Nanobody variants against a DUF3303 domain-containing protein from Methylocystis

Target sequence: MSIFVTCSSAYSPEEARQKIAQADDRYHDILKHFWISEVGEPLPHERERAAEYGVTANSGFLVQWNKEGGAEYIPAIPRIIYEVFGRDNVLVFDLDYELIPPS

Starting nanobody (VHH), numbered sequentially along the chain: QLQLQESGPGLVKPSETLSLTCTVSGGSVTGENYLWSWIRQPPGKGLEWIGHILGGIHAFYNPSLKNRVTISVDTSKNQFSLKLSSVTAADTAVYYCARYDMRRYSTDSRGQGTLVTVSS

Computed backbone of the complex, before any changes:
Amino acid sequence: MSIFVTCSSAYSPEEARQKIAQADDRYHDILKHFWISEVGEPLPHERERAAEYGVTANSGFLVQWNKEGGAEYIPAIPRIIYEVFGRDNVLVFDLDYELIPPS
Amino acid sequence: QLQLQESGPGLVKPSETLSLTCTVSGGSVTGENYLWSWIRQPPGKGLEWIGHILGGIHAFYNPSLKNRVTISVDTSKNQFSLKLSSVTAADTAVYYCARYDMRRYSTDSRGQGTLVTVSS
């Protein structure tokens, strides 16, 4: 079963790549169990959805569980993303495209 | 080479269900790294995302359409389909099917589109 989150970021694509690299460096023992997509431009509906939560989306990416152990870390992924990006600069959506709020 | 082709009725009456099928050749509708998408463009307006389906199992939809939309896969025919219920004139649009590459965070293939007109 494929498990992933969709992230909409206020950072530019280049800045988002830097934040992802910081997350991967800091949380490598967790993130080695996940595939992080390339960073791309938000789709129109992703921009609209982010705006509903007060975020101007300038980049997007996915974090997908790679099915090679570490399933217990799946719930930590939104927390890591919110911590590294800042809770006002990113939104994390679950499989059903529903917001996972910062805790 | 992957090809996507939309098919279905071009005219649908108000209150009825719009039904479209996307036939995929040169690749499989199954797999872990692709979302299979329906999008549409009403006349004179921008593209609107309808929804995705992953692996023939997990579909998710634009919240504004969620209660009227079903996306499904027929793996034996290598097809995925859209049903949009209770249509009105506002649903008149060119409808496209597409493949979204999850690893690249981008759409990598789109069909030519099919116009569906909602009219009495």
């Amino acid at each position: 079963m494929s498990i992933f989150v969709t992230c909409s970021s206020a950072y530019s694509p280049e800045e988002a790549r830097q934040k992802i690299a910081q997350a991967d460096d800091r949380y490598h023992d967790i993130l080695k169990h996940f595939w992080i997509s390339e960073v791309g431009e938000p789709l129109p509906h992703e921009r609209e959805r982010a705006a509903e939560y007060g975020v101007t989306a300038n980049s997007g990416f996915l974090v997908q569980w790679n099915k090679e152990g570490g399933a217990e870390y799946i719930p930590a992924i939104p927390r890591i993303i919110y911590e590294v990006f800042g809770r006002d600069n990113v939104l994390v959506f679950d499989l059903d495209y529903e917001l996972i709020p910062p805790s | 080479q992957l090809q996507l082709q939309e098919s279905g009725p071009g005219l649908v009456k108000p209150s009825e269900t719009l039904s479209l099928t996307c036939t995929v050749s040169g690749g499989s509708v199954t797999g872990e790294n692709y979302l299979w998408s329906w999008i549409r463009q009403p006349p004179g307006k921008g593209l609107e995302w309808i929804g995705h389906i992953l692996g023939g199992i997990h579909a998710f939809y634009n919240p504004s359409l969620k209660n009227r939309v079903t996306i499904s896969v027929d793996t034996s025919k290598n097809q995925f389909s859209l049903k949009l219920s209770s249509v009105t004139a506002a649903d008149t649009a060119v409808y496209y099917c597409a493949r979204y590459d999850m690893r690249r965070y981008s759409t990598d293939s789109r069909g030519q589109g099919t116009l569906v007109t909602v009219s009495s």

The structures and effects on binding described here are a prediction model's plausible estimates, and none was measured.

Design 1. Arg103→Thr in CDR3 gave a predicted loss relative to the starting nanobody, which served as the first template. Arg103 had rested against target Trp35 and formed a backbone-to-backbone hydrogen bond with target Glu38. Threonine kept the bond but no longer reached Trp35, so the loss could have reflected its shorter side chain, its lack of positive charge, or both.

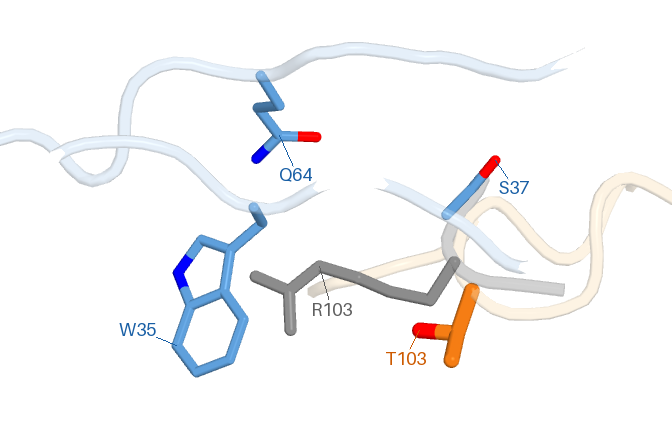
Arg103→Thr, with the old side chain in gray, the new one in orange, and target Trp35, Ser37 and Gln64 in blue. The close-ups each come from a single predicted structure, whose polar contacts are dashed; the discussion ignores those that don't recur across predictions.

Design 2. With Asn33→Lys in CDR1 and Met102→Leu in CDR3, the nanobody was much less likely to bind, by the model. In the template, Asn33 only grazed target Gln64, whereas Met102 lay against the hydrophobic target residues Phe4 and Leu62. The variant could not be placed reliably on the target. Branched leucine may have fitted less well than flexible methionine, but the added lysine could also have been responsible.

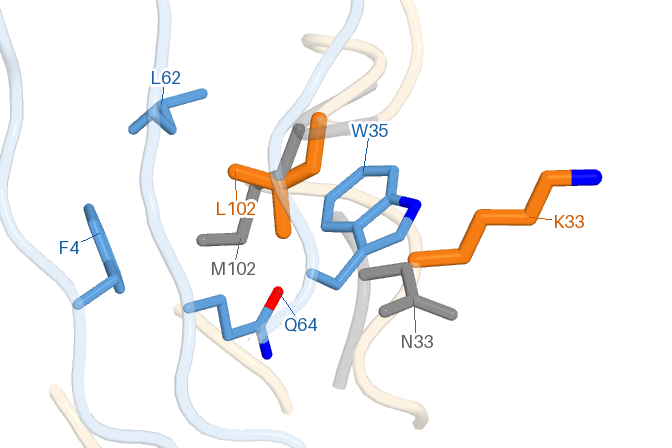
Asn33→Lys and Met102→Leu, with target Phe4, Trp35, Leu62 and Gln64.

Design 3. Tyr105→Leu in CDR3 was predicted to be very harmful. The tyrosine had lain against target Gly40, Gly60, Phe61 and Leu62 and hydrogen-bonded to target Glu46. No dependable complex emerged with leucine. Glycines leave the backbone accessible to a flat ring, and leucine offered neither that shape nor a polar tip.

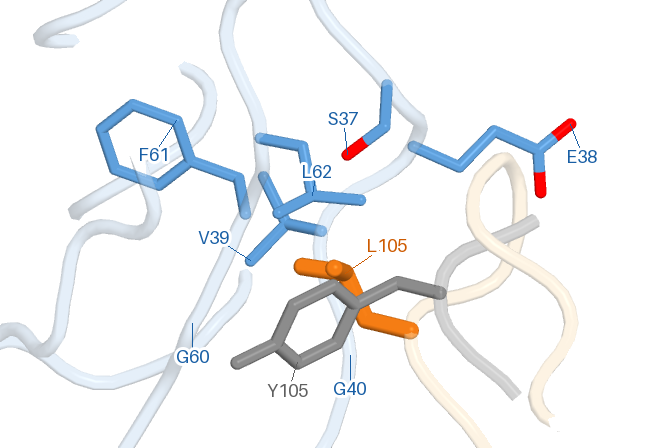
Tyr105→Leu, with target Gly40, Gly60, Phe61 and Leu62.

Design 4. Ser106→Glu in CDR3 brought a predicted gain, and this design became the template. Neither serine nor glutamate made a lasting contact with the target, so the contacts did not explain the improvement.

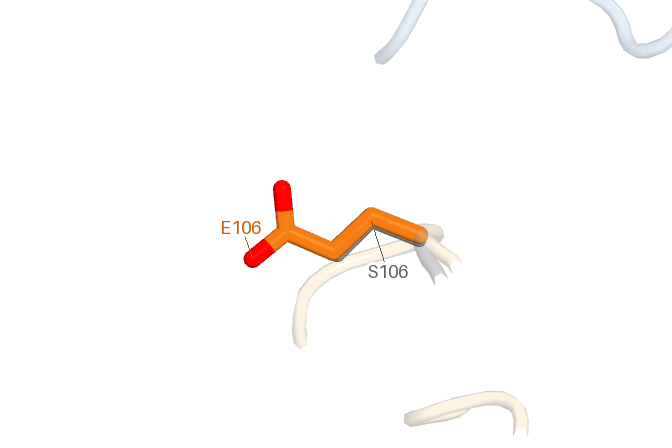
Ser106→Glu, with no target residue near enough to be drawn.

Design 5. The modelled interaction got weaker with Leu54→Tyr in CDR2. Leucine had touched target Ser2 and Phe4, and tyrosine touched Ile3 and Phe4. Nearby, binder His58 lost its hydrogen bonds to target Asp96 and the backbone of target Leu95, while binder Phe60 exchanged contact with target Phe4 for Tyr97. The larger ring may have unsettled its neighbours in this template.

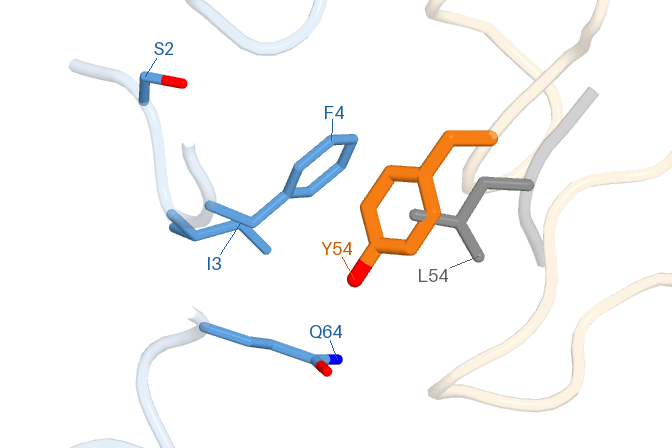
Leu54→Tyr, with target Ser2, Ile3, Phe4 and Gln64.

Design 6. Tyr100→Arg in CDR3 caused a large predicted loss. Tyr100 had leaned on target Leu43, and the arginine variant had no well-defined binding position. A charged side chain was probably a poor substitute for an aromatic ring beside this hydrophobic residue.

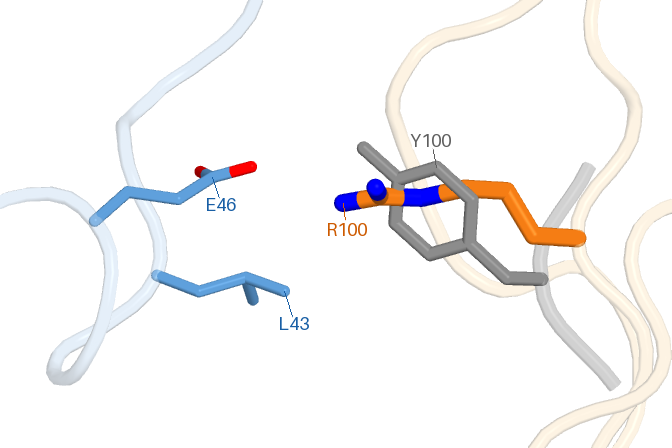
Tyr100→Arg, with target Leu43 and Glu46.

Design 7. The Tyr105→Lys variant was predicted to bind far more weakly than the template. Lysine could in principle have paired with target Glu46, the tyrosine's hydrogen-bond partner, yet no reliable complex was obtained. A complementary charge apparently could not replace the ring's broad contact with target Gly40 and the strand from Gly60 to Leu62.

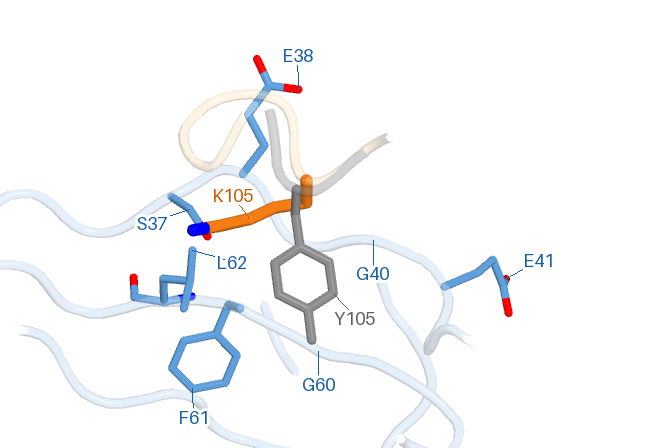
Tyr105→Lys overlaid on the template's pose, with target Gly40, Gly60, Phe61 and Leu62.

Design 8. A large predicted loss also followed Tyr105→Thr. The placement of the nanobody became uncertain. Threonine retained a hydroxyl group, but was presumably too short to cover the target surface around Gly60 and reach Glu46 as tyrosine had.

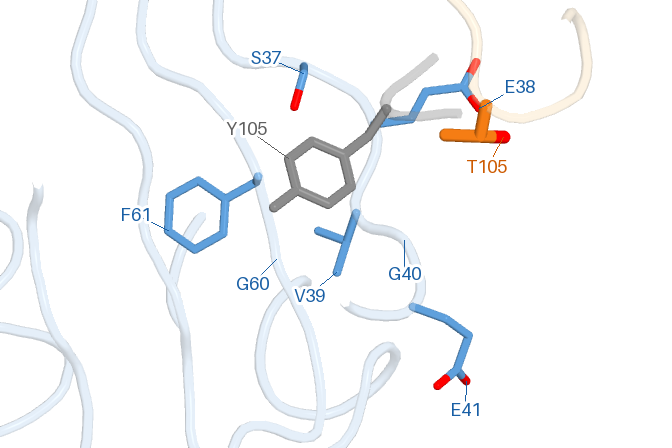
Tyr105→Thr overlaid on the template's pose, with target Gly40, Gly60 and Phe61.

Design 9. Glu32→Asp in CDR1 was predicted to be harmless but of no clear benefit, and the template kept Glu32. Both acids formed a salt bridge with target Lys67, which suggested that this pairing tolerated either length. Aspartate also touched target Ser2 and made a backbone hydrogen bond to target Gln64, and binder Pro63 met target Arg49, but these additions gave no net advantage.

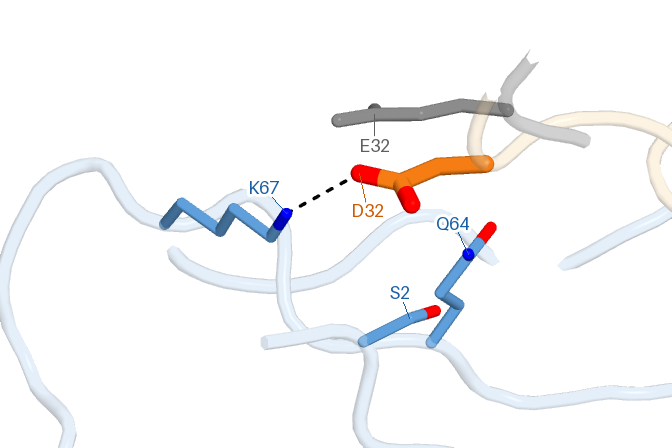
Glu32→Asp, with target Ser2, Gln64 and Lys67.

Design 10. Arg103→Tyr weakened the modelled interaction. Tyrosine preserved both the contact with target Trp35 and the backbone hydrogen bond with target Glu38, and it also packed against Glu38. Reaching Trp35 was therefore not sufficient. Arginine's charge may have suited the surroundings of the acidic Glu38, although no salt bridge was seen.

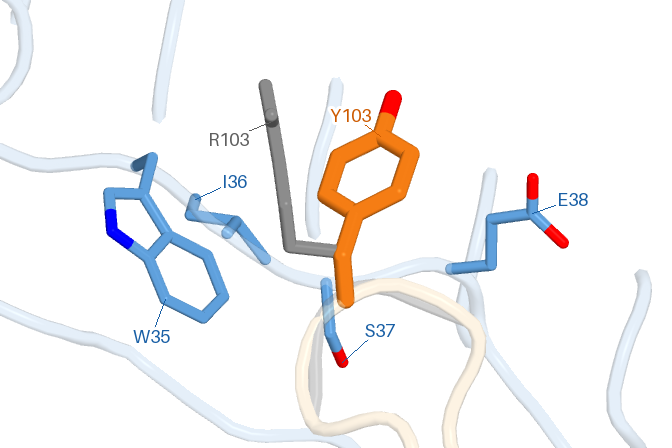
Arg103→Tyr, with target Trp35, Ile36, Ser37 and Glu38.

Design 11. Together, Phe60→Met in CDR2 and Tyr105→Trp were predicted to be very harmful. Phe60 had contacted target Phe4 and Asp96, and the double variant found no convincing position on the target. Tryptophan, though aromatic, was bulkier than tyrosine and lacked its hydroxyl for target Glu46. The effects of the two swaps could not be separated.

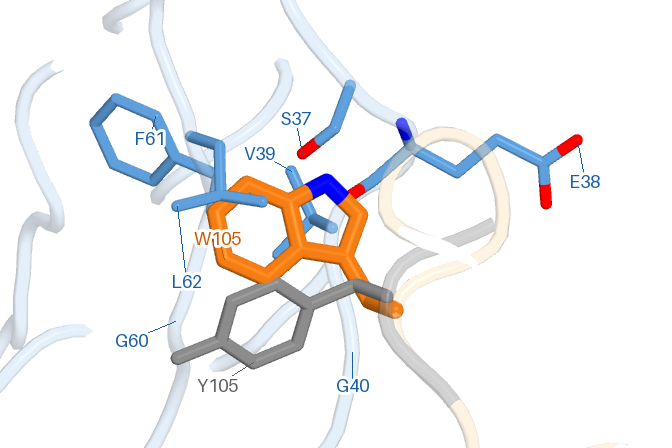
Tyr105→Trp overlaid on the template's pose, with target Gly40, Gly60, Phe61 and Leu62.

Design 12. Arg104→His with Tyr105→Val, both in CDR3, made binding much less likely, by the model. No trustworthy complex was produced. Arg104 had only brushed target Glu38, so the missing tyrosine was the likelier cause, in line with the single swaps at 105, although histidine may have contributed.

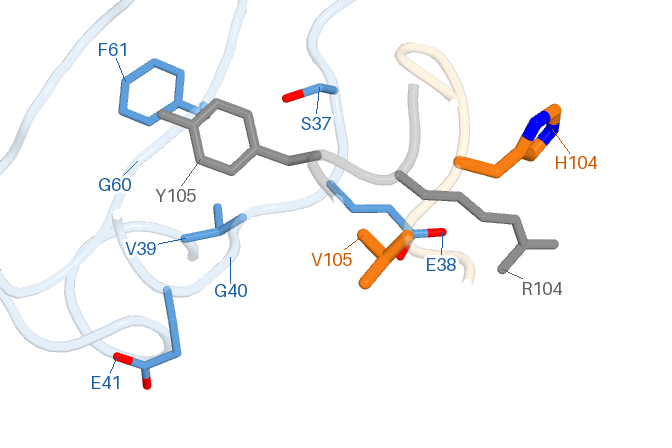
Arg104→His and Tyr105→Val overlaid on the template's pose, with target Glu38, Gly40, Gly60 and Phe61.

Design 13. The modelled interaction got much weaker with Tyr105→Arg. Arginine lay along target Ser37, Gly60, Phe61 and Leu62, hydrogen-bonded to the target backbone at Glu41 and Gly60, and formed a salt bridge with target Glu46. However, the contact with target Gly40 disappeared, binder Met102 lost target Leu62, and binder Phe60 lost target Asp96. The new polar bonds seemingly did not compensate for the fit of the rigid ring.

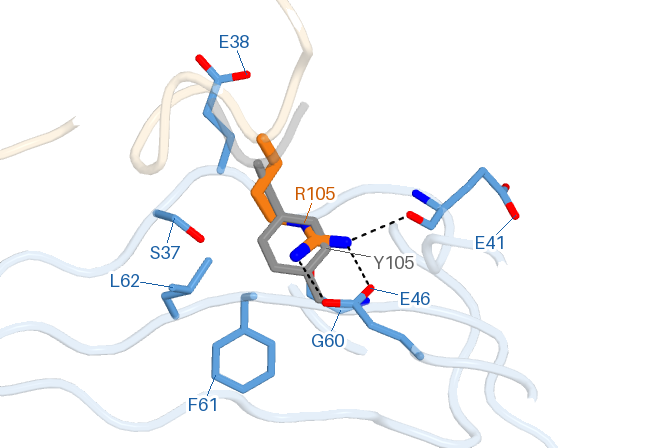
Tyr105→Arg, with target Ser37, Glu41, Glu46, Gly60, Phe61 and Leu62.

Design 14. Tyr105→Asn produced a large predicted loss. Asparagine hydrogen-bonded to the target backbone at Glu38 and Gly60, and binder Pro63 gained contacts with target Arg49 and Tyr97. The tyrosine's packing and its bond to target Glu46 were gone, again suggesting that other hydrogen bonds could not stand in for them.

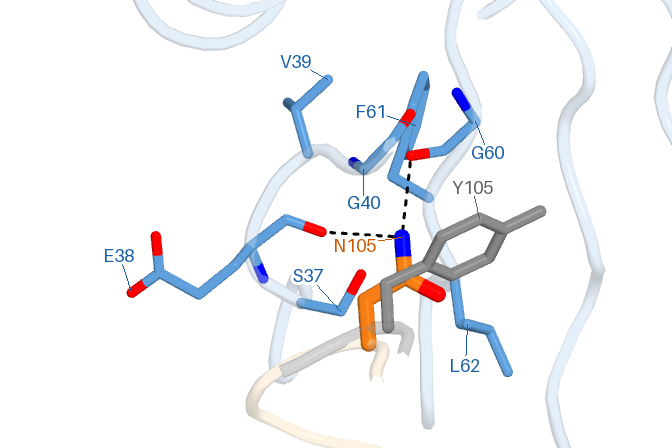
Tyr105→Asn, with target Glu38, Gly40, Gly60, Phe61 and Leu62.

Design 15. The nanobody carrying Leu54→Lys and Met102→Trp was predicted to bind much more weakly. Lys54 stayed on target Phe4, left Ser2 and hydrogen-bonded to Gln64. Trp102 left target Phe4 and spread over Trp35, Ser37, Leu62 and Gln64. The whole nanobody shifted, its His58 lost the hydrogen bonds to target Leu95 and Asp96, and its Phe60 parted from Asp96. The bulk of tryptophan may have driven the movement, but neither swap was tested alone.

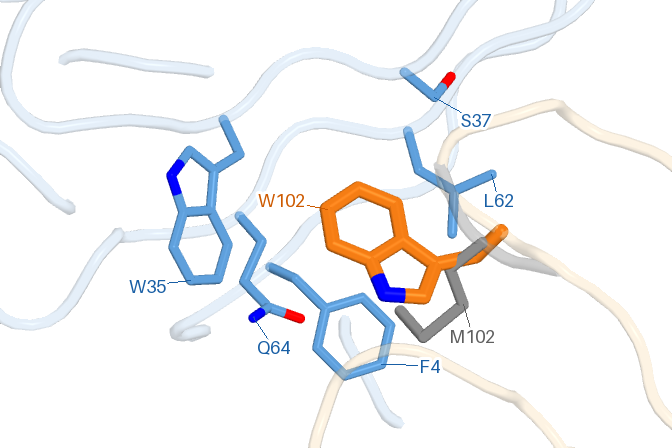
Met102→Trp, with target Phe4, Trp35, Ser37, Leu62 and Gln64.

Design 16. Phe60→Val was predicted to be helpful and joined Glu106 in the template. Valine remained against target Asp96 but no longer reached target Phe4, and binder framework residue Lys66 lost its salt bridge with target Glu98. These lost contacts did not account for the gain, though a compact side chain may have been easier to accommodate beside this target loop.

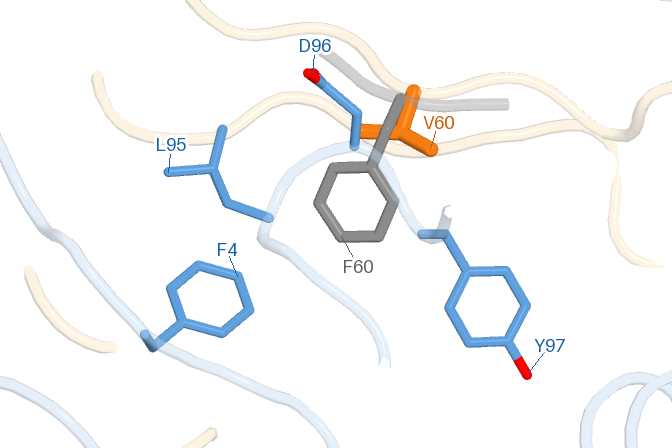
Phe60→Val, with target Phe4, Leu95, Asp96 and Tyr97.

Design 17. Against the new template, Arg103→Glu gave a large predicted loss. The contact with target Trp35 and the backbone hydrogen bond with target Glu38 both survived. Repulsion from Glu38 was a plausible cause, consistent with the smaller losses for uncharged threonine and tyrosine at this position.

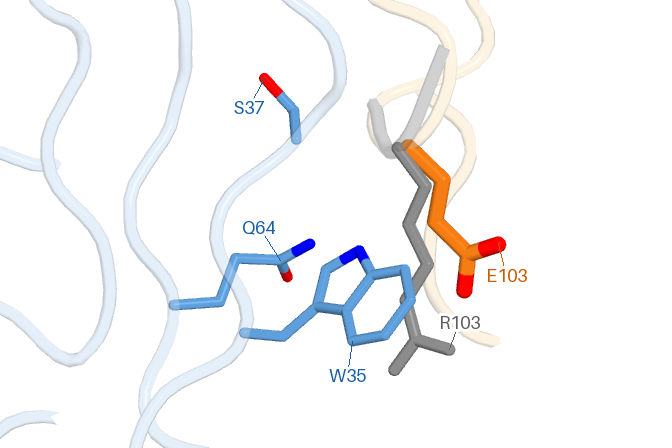
Arg103→Glu, with target Trp35, Ser37 and Gln64.

Design 18. Val60→Leu combined with Arg104→Ser was predicted to be harmful. Leucine touched target Tyr97 as well as Asp96, and serine, like arginine, only skimmed target Glu38. The contacts offered no clear explanation. Either the extra bulk at 60 or the removal of a positive charge at 104 could have mattered.

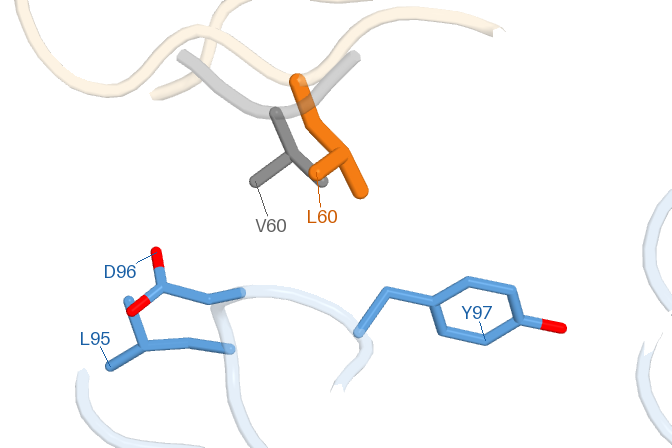
Val60→Leu, with target Leu95, Asp96 and Tyr97.

Design 19. With Leu54→Tyr in CDR2 and Thr107→Tyr in CDR3, the nanobody was predicted to bind more tightly, and both swaps were kept. Tyr107 settled against target Leu43, which threonine had hardly reached, and Tyr54 covered target Ile3 as well as Phe4. Binder Val60 gained contact with target Tyr97, while binder His58 lost its hydrogen bond to the backbone of target Leu95. Because Leu54→Tyr alone had given a predicted loss in design 5, better coverage of Leu43 was a possible source of the gain. That earlier template had carried Phe60, however, and Val60 may have suited Tyr54 better, so neither swap could be credited alone.

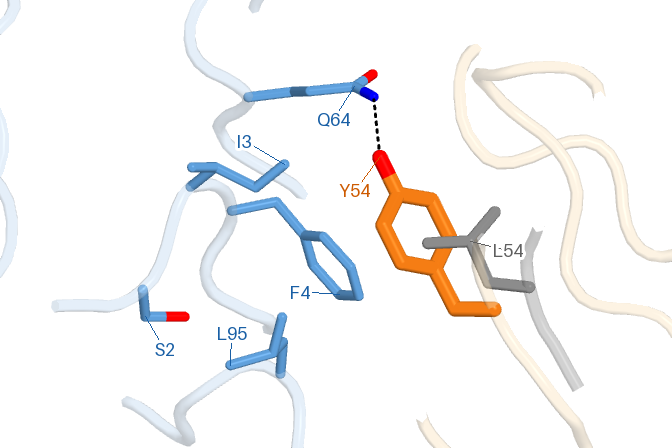
Leu54→Tyr, with target Ser2, Ile3, Phe4, Gln64 and Leu95.

Design 19 was the best overall, carrying Leu54→Tyr, Phe60→Val, Ser106→Glu and Thr107→Tyr. It showed a large predicted gain over the starting nanobody, and its interface was modelled with confidence.

Final sequence: QLQLQESGPGLVKPSETLSLTCTVSGGSVTGENYLWSWIRQPPGKGLEWIGHIYGGIHAVYNPSLKNRVTISVDTSKNQFSLKLSSVTAADTAVYYCARYDMRRYEYDSRGQGTLVTVSS

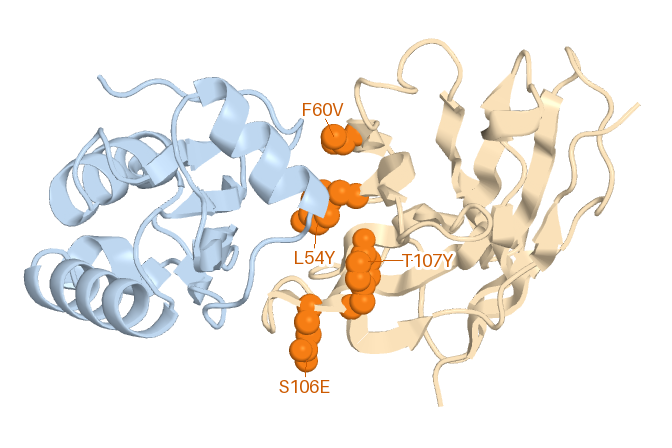
The final complex, with the target in pale blue, the nanobody in pale orange, and the side chains that differ from the start as orange spheres.

Taken together, the predictions favored an interface built around CDR3. Binder position 105 called for tyrosine, with its ring against target Gly40 and Gly60 to Leu62 and a hydrogen bond to Glu46. Arginine was preferred at 103, beside target Trp35 and Glu38. The best design covered target Leu43 with tyrosines at 100 and 107, and target Phe4 and Leu62 with a flexible methionine at 102, although 102 and 107 were changed only in paired swaps. Glutamate was favored over serine at 106 without a lasting target contact.

Outside CDR3, the predictions accepted either acid at binder position 32 opposite target Lys67, and favored a compact valine at 60 against target Asp96 and Tyr97. Tyrosine at 54, over target Ile3 and Phe4, was favored only in the company of binder Val60 and Tyr107. Binder Asn33, Trp49 and His58 completed the final interface at target Gln64, His45 and Leu95, respectively. The predictions argued against replacing binder Tyr105, even with residues that added hydrogen bonds, against arginine at 100, and against removing or, above all, reversing the positive charge at 103.